Client: The target is the DUF427 domain-containing protein from Pseudomonas knackmussii: MNTPAHEHPIQIKTHSGRVDVHYDGELIASTQDALVLQEANYPPVFYIPERDTRPGYFVRSPHHTFCPFKGEASYYNLVHEGRVSENAAWTYEAPKASVAMIRGHIAFYPEQVRIHAED

The starting binder is: GSELVRRFEEEFRQKVRGLGLSEPEFTIAYLRYLAEQYERVSDQREKAAVLENAFKALAKLKAHAERDPSLRPAYERYSAIFREKLRQYP

Computed backbone of the complex, before any changes:
């Protein structure tokens, strides 16, 4: 019997190199410990440890979504000097077991930020 | 969560009770029902339950299509439908 995971593969690996995230010209995250999540044939997504994000740019949103494979996503608005980008980042506080590695990490919509990843 | 997942299948089994559908026929009809339910429900947890059921059913249809190639077009069609819907979730 094929499982949902077999039909919809998700792989997570560590990224070798620094990953920087800028919002509105500000460096808001910088890490040597990013994860890369590859889901089916979708573009890969960087997951940044929350400890490597800078305080003051992230405001908790009441918005939530539910992925049957990853769990419930909580969202942040990104803010800087009066600019607000609603639901621009997300996190899985209690991810499903198959993707448990992304717990404690934040990901970003690539059109809302600038992401620079070294090799 | 698991109660919502079971509810969709239970409701569909009641709707088709007595029609004598083969396993592949049931699976295809269920995928069609789930596509309709996805558009009808507005609650995010219900949408997630529909998607979970859809991917379980797609796995079954894939297995059937491996034994009966005439089922491959239906598998490809519903796979594309539900993968596109899932793409909207982070």
């Amino acid at each position: 019997m094929n499982t949902p995971a077999h039909e919809h593969p998700i792989q997570i690996k560590t990224h070798s190199g620094r990953v920087d995230v800028h919002y509105d010209g500000e460096l808001i995250a910088s890490t040597q410990d990013a994860l890369v999540l590859q889901e089916a044939n979708y573009p890969p997504v960087f997951y940044i440890p929350e400890r490597d994000t800078r305080p003051g740019y992230f405001v908790r949103s009441p918005h939530h979504t539910f992925c049957p494979f990853k769990g419930e996503a909580s969202y942040y608005n990104l803010v800087h000097e009066g600019r607000v980008s609603e639901n621009a980042a997300w996190t899985y506080e209690a991810p499903k077991a198959s993707v448990a590695m992304i717990r404690g990490h934040i990901a970003f919509y690539p059109e809302q930020v600038r992401i620079h990843a070294e090799d | 969560g698991s109660e919502l997942v079971r509810r969709f299948e239970e409701e569909f089994r009641q709707k088709v009770r007595g029609l004598g559908l083969s396993e592949p026929e049931f699976t295809i009809a269920y995928l069609r029902y789930l596509a309709e339910q996805y558009e009808r429900v507005s609650d995010q947890r219900e949408k997630a339950a529909v998607l979970e059921n859809a991917f379980k059913a797609l796995a079954k249809l894939k297995a059937h299509a491996e034994r009966d190639p005439s089922l491959r077009p239906a598998y490809e069609r519903y796979s594309a439908i539900f993968r596109e819907k899932l793409r909207q979730y982070p």

Consultant: All structures and binding effects here are computed predictions, not experimental measurements.

Client: What does L to D at position 51 of the binder do? L51 rests against target P68.

Consultant: It gives a poorer predicted binder, so the start remains the baseline. No reliable pose emerges, probably because a charged carboxylate is ill suited to covering a proline ring.

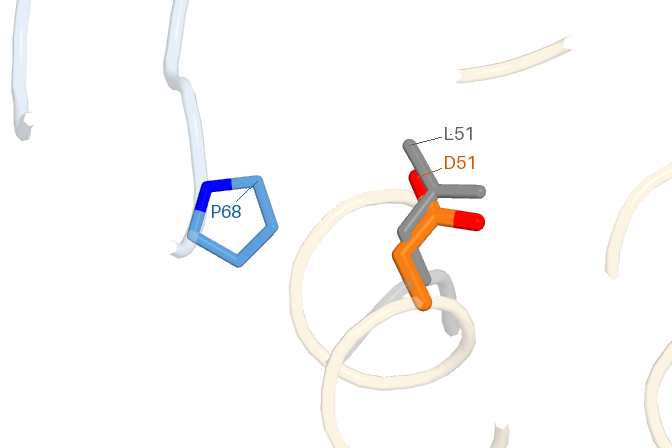
L to D at position 51 near P68, with the old side chain gray, the new one orange and target residues blue. Only one of the repeated predictions is pictured each time, with dashes for its possible hydrogen bonds; a bond that most other predictions lack is treated as absent in the text.

Client: And K to R at position 62? K62 grazes target E7.

Consultant: This is a better predicted binder and becomes the baseline. R62 only brushes target H6 and E7, so the contacts offer little explanation.

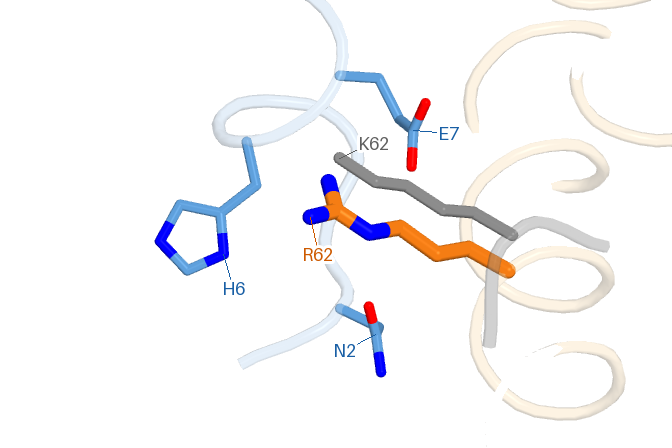
K to R at position 62, with target N2, H6 and E7.

Client: What about L to N at position 34, S to K at 79 and L to M at 86? L34 has no lasting target contact, S79 skims target E7, and L86 lies against target H8, P68 and F69.

Consultant: Together they make a better predicted binder, which we keep. The contacts are much as before. Flexible methionine may fit its patch more comfortably, but no single replacement can be credited.

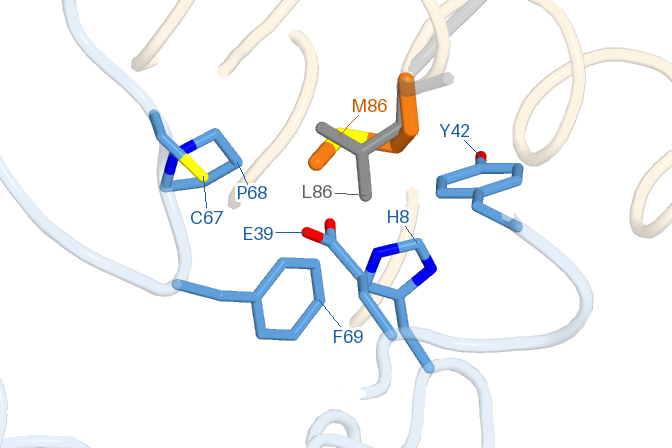
L to M at position 86, with target H8, P68 and F69.

Client: Take L to Y at position 58 with R to E at 83. L58 leans on target E7; R83 hydrogen-bonds to E7's backbone and contacts target A40 and Y42.

Consultant: The pair yields a far poorer predicted binder, and the baseline stands. Y58 still meets E7, and E83 hydrogen-bonds to target H8 and Y42, but binder F55, A59 and R62 lose contacts near the target's N-terminus. Either replacement could be responsible.

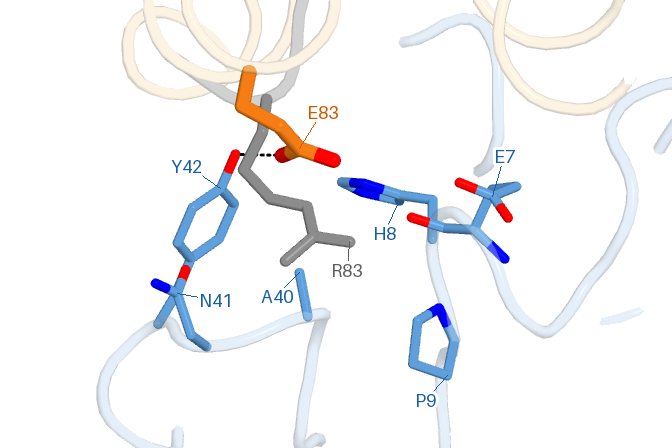
R to E at position 83, with target E7, H8, A40 and Y42.

Client: How about F to L at position 55? F55 spans target E7, H8 and F69.

Consultant: That is a much poorer predicted binder, so phenylalanine stays. L55 retains only F69, and the binder loses contacts with target N2 and T3. Leucine seems too small to bridge these parts of the target.

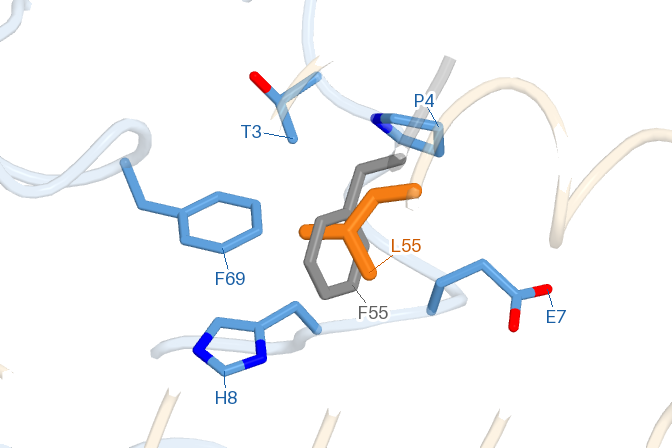
F to L at position 55, with target E7, H8 and F69.

Client: And R to E at position 32, in helix 2, which has no stable contact with the target?

Consultant: The new baseline is this design, a better predicted binder. E32 makes no stable contact either, so the interface does not explain the gain.

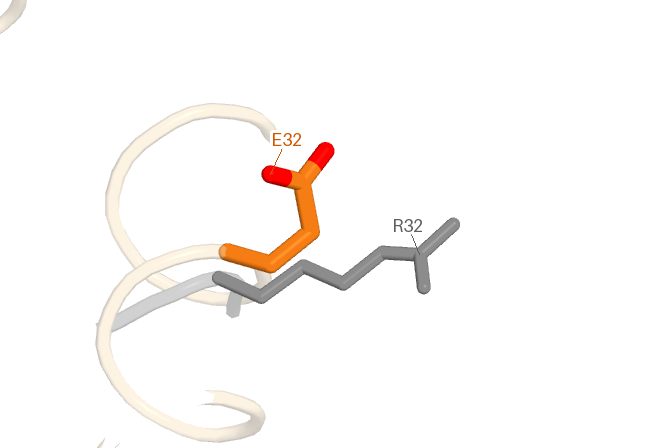
R to E at position 32, with no target residue close enough to draw.

Client: What of G to D at position 1 and Y to L at 89? G1 has no persistent target contact, while Y89 sits against target F66 and C67.

Consultant: We get a better predicted binder and carry both forward. D1 stays uninvolved, L89 touches C67, and binder Q44 gains target T65, while some contacts with the target's N-terminus disappear. The cause is unclear.

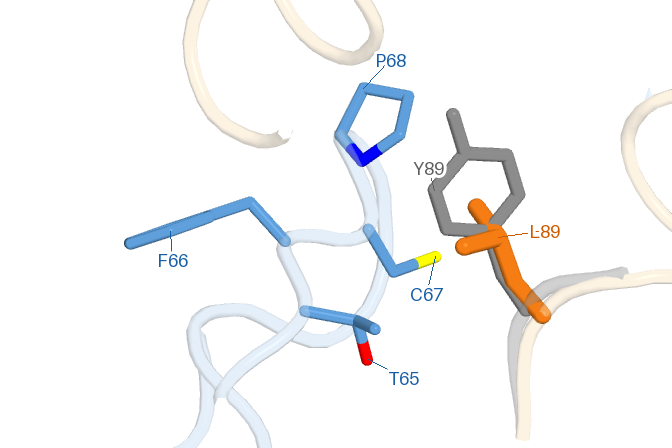
Y to L at position 89, with target F66 and C67.

Client: R87 lies against target Y42 and hydrogen-bonds to it through the backbone. What about R to M at position 87?

Consultant: It is a comparable predicted binder, and the baseline is unchanged. M87 preserves both interactions, suggesting that arginine's charge matters little here.

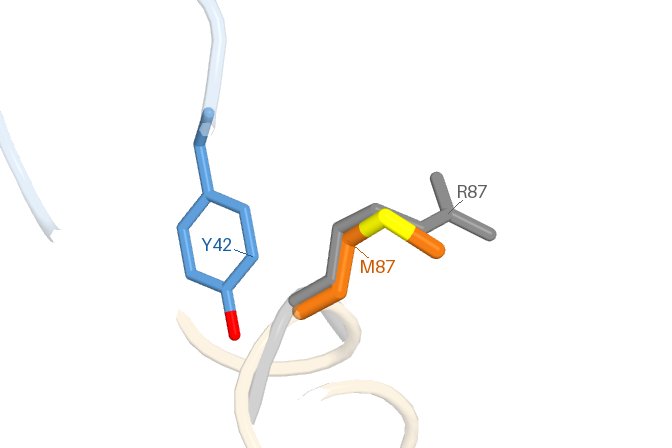
R to M at position 87, with target Y42.

Client: Consider A to I at position 48, F to N at 55 and M to E at 86. A48 touches target F66; F55 covers target P4, E7, H8 and F69; M86 meets target H8, P68 and F69.

Consultant: The result is a far poorer predicted binder, which we discard. It has no dependable pose. Polar groups at 55 and 86 plausibly spoil a largely nonpolar contact, though isoleucine may contribute too.

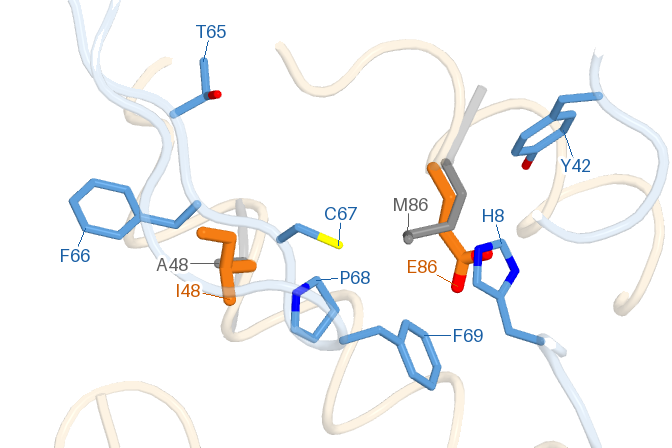
M to E at position 86 and A to I at 48, overlaid on the earlier pose, with target H8, F66, P68 and F69.

Client: What about E to W at position 52, K to Y at 56, Y to V at 75 and R to E at 83? On the target, E52 grazes T3 and P68, K56 grazes P4, and the binder's Y75 hydrogen-bonds to E7. R83 contacts E7, A40 and Y42.

Consultant: These produce a better predicted binder, and all enter the baseline. W52 covers target P4, P68 and F69, Y56 rests on P4, V75 loses E7, and E83 hydrogen-bonds to H8 and Y42. Aromatic rings pair well with prolines, which may help, but the effects cannot be separated. Since E83 is tolerated here, Y58 becomes the likelier cause of the earlier setback.

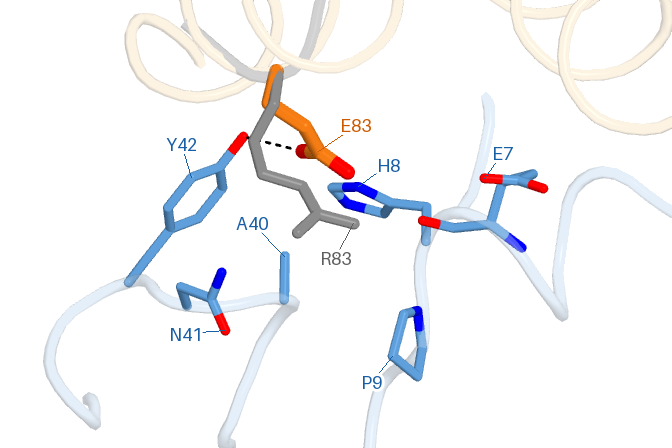
R to E at position 83, with target E7, H8, A40 and Y42.

Client: And L to F at position 58 alone, where leucine meets target E7?

Consultant: A much poorer predicted binder results, so L58 stays. No convincing pose is found. As with tyrosine, a ring may be too bulky here.

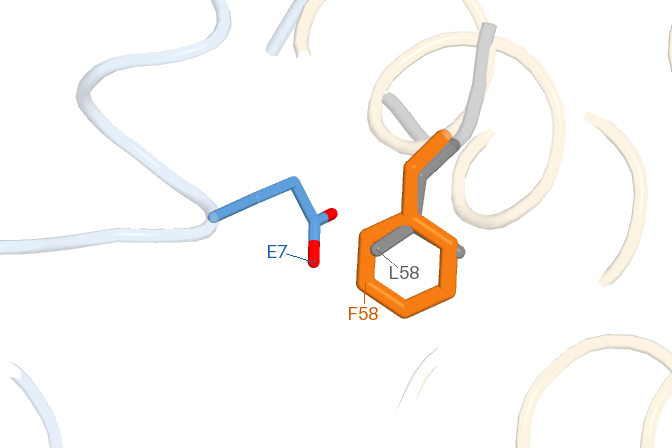
L to F at position 58, overlaid on the earlier pose, with target E7.

Client: How does L to K at position 89 fare? L89 now touches target F66 and C67.

Consultant: It makes a far poorer predicted binder and is dropped. The pose is uncertain; this nonpolar patch probably accommodates tyrosine or leucine more readily than a charge.

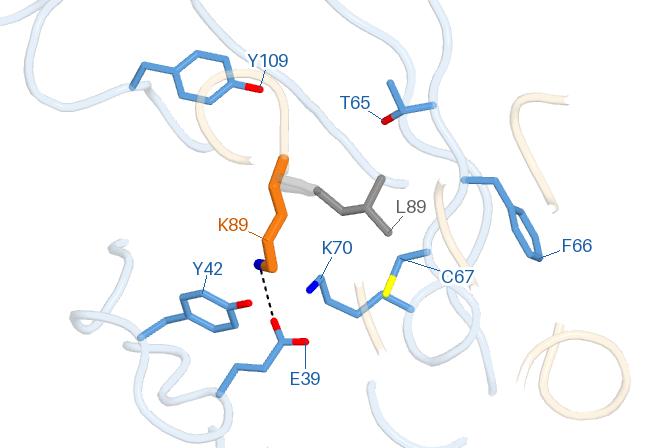
L to K at position 89, with target F66, C67 and K70.

Client: What about A to R at position 48, against target F66?

Consultant: We keep alanine, because this is a much poorer predicted binder. No trustworthy pose appears. A long, charged side chain likely crowds the place where helix 3 approaches F66.

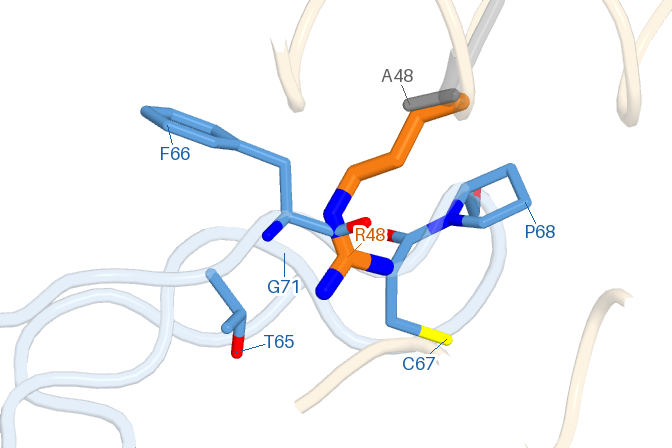
A to R at position 48, overlaid on the earlier pose, with target T65, F66 and C67.

Client: Take R to K at position 45, A to L at 48 and L to F at 58. R45 and A48 contact target F66, and L58 contacts target E7.

Consultant: That is a far poorer predicted binder, leaving the baseline in place. The pose changes: K45 only skims F66, L48 meets target T65 and F66, and F58 brushes target Y42. F58 was harmful alone, so the other replacements are hard to judge.

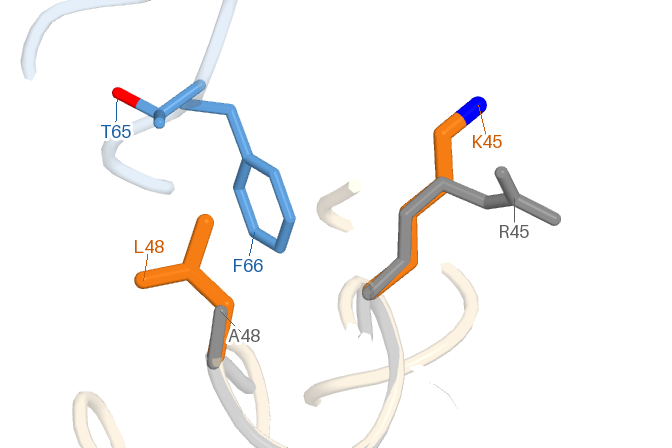
A to L at position 48 and R to K at 45, with the old binder overlaid on the new pose beside target T65 and F66.

Client: And R to F at position 45, F to W at 55 and P to H at 90? R45 touches target F66, and F55 spans target P4, E7, H8 and F69. P90 rests on target W90, its backbone hydrogen-bonding to target K70 and Y92.

Consultant: The combination is a much poorer predicted binder and is set aside. Those contacts all survive, and H90 adds target Y109, though binder E83 loses its packing against H8. The contacts do not account for so large a drop.

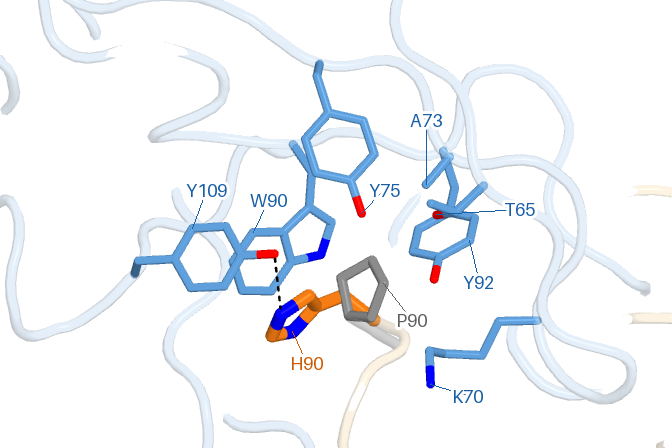
P to H at position 90, with target K70, W90, Y92 and Y109.

Client: What about F to I at position 55 with L to F at 58? Both touch target E7, and F55 also reaches P4, H8 and F69.

Consultant: The baseline holds against this far poorer predicted binder. It lacks a credible pose. F58 could explain that alone, although isoleucine, like leucine, may cover too little at 55.

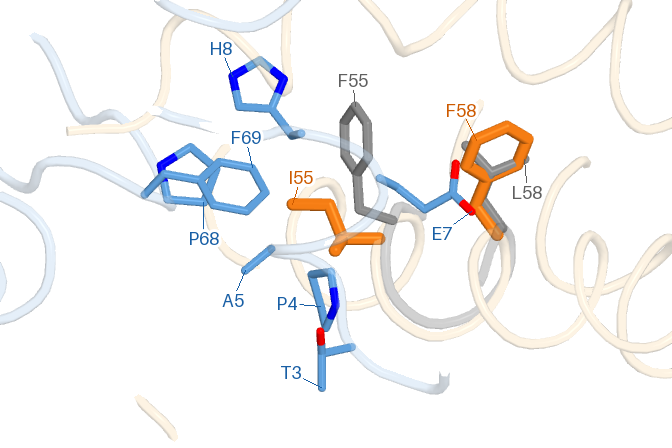
F to I at position 55 and L to F at 58, overlaid on the earlier pose, with target P4, E7, H8 and F69.

Client: And E to I at position 83? E83 hydrogen-bonds to target H8 and Y42.

Consultant: It is a poorer predicted binder, so glutamate remains. I83 nestles against target H8, A40 and Y42 and keeps the backbone bond, but cannot form side-chain hydrogen bonds. Binder K79 also loses its hydrogen bond and salt bridge to target E7. Nonpolar packing apparently cannot replace this polar network.

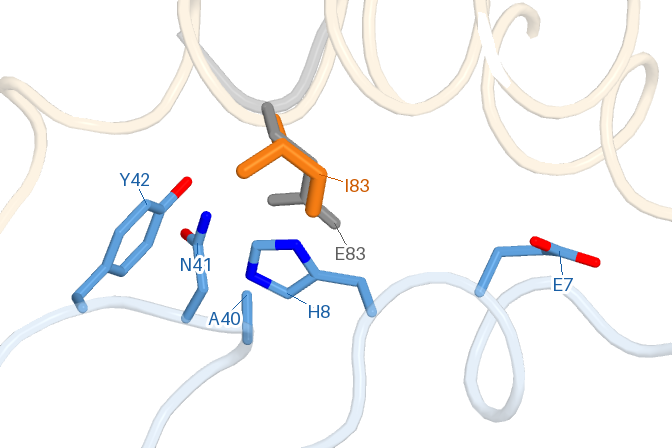
E to I at position 83, with target E7, H8, A40 and Y42.

Client: Which design is best overall?

Consultant: The baseline that introduced W52, Y56, V75 and E83. It is a far better predicted binder than the start, with a confidently modelled interface: DSELVRRFEEEFRQKVRGLGLSEPEFTIAYLEYNAEQYERVSDQREKAAVLWNAFYALAKLRAHAERDPSLRPAVERYKAIFEEKMRQLP

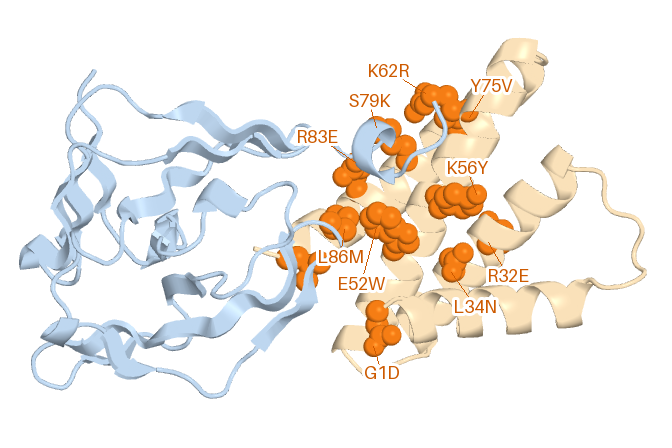
The final complex, with the target pale blue, the binder pale orange and side chains differing from the start as orange spheres.

Client: What does this target want from a binder?

Consultant: The predictions favor nonpolar coverage of target P4 and the stretch from F66 to F69, mainly from helix 3. That means a small alanine at binder position 48, leucine at 51, phenylalanine at 55 and hydrophobic side chains at 86 and 89. Aromatics at 52 and 56 fit, though their benefit is not isolated.

Beside this patch, the models favor polar partners: binder R62 and K79 form salt bridges with target E7, and E83 hydrogen-bonds to target H8 and Y42. The backbones at 87 and 90 add further hydrogen bonds. The predictions argue against charges at 48, 51 and 89, smaller side chains at 55, rings at 58 in place of leucine, and losing the side-chain hydrogen bonds at 83.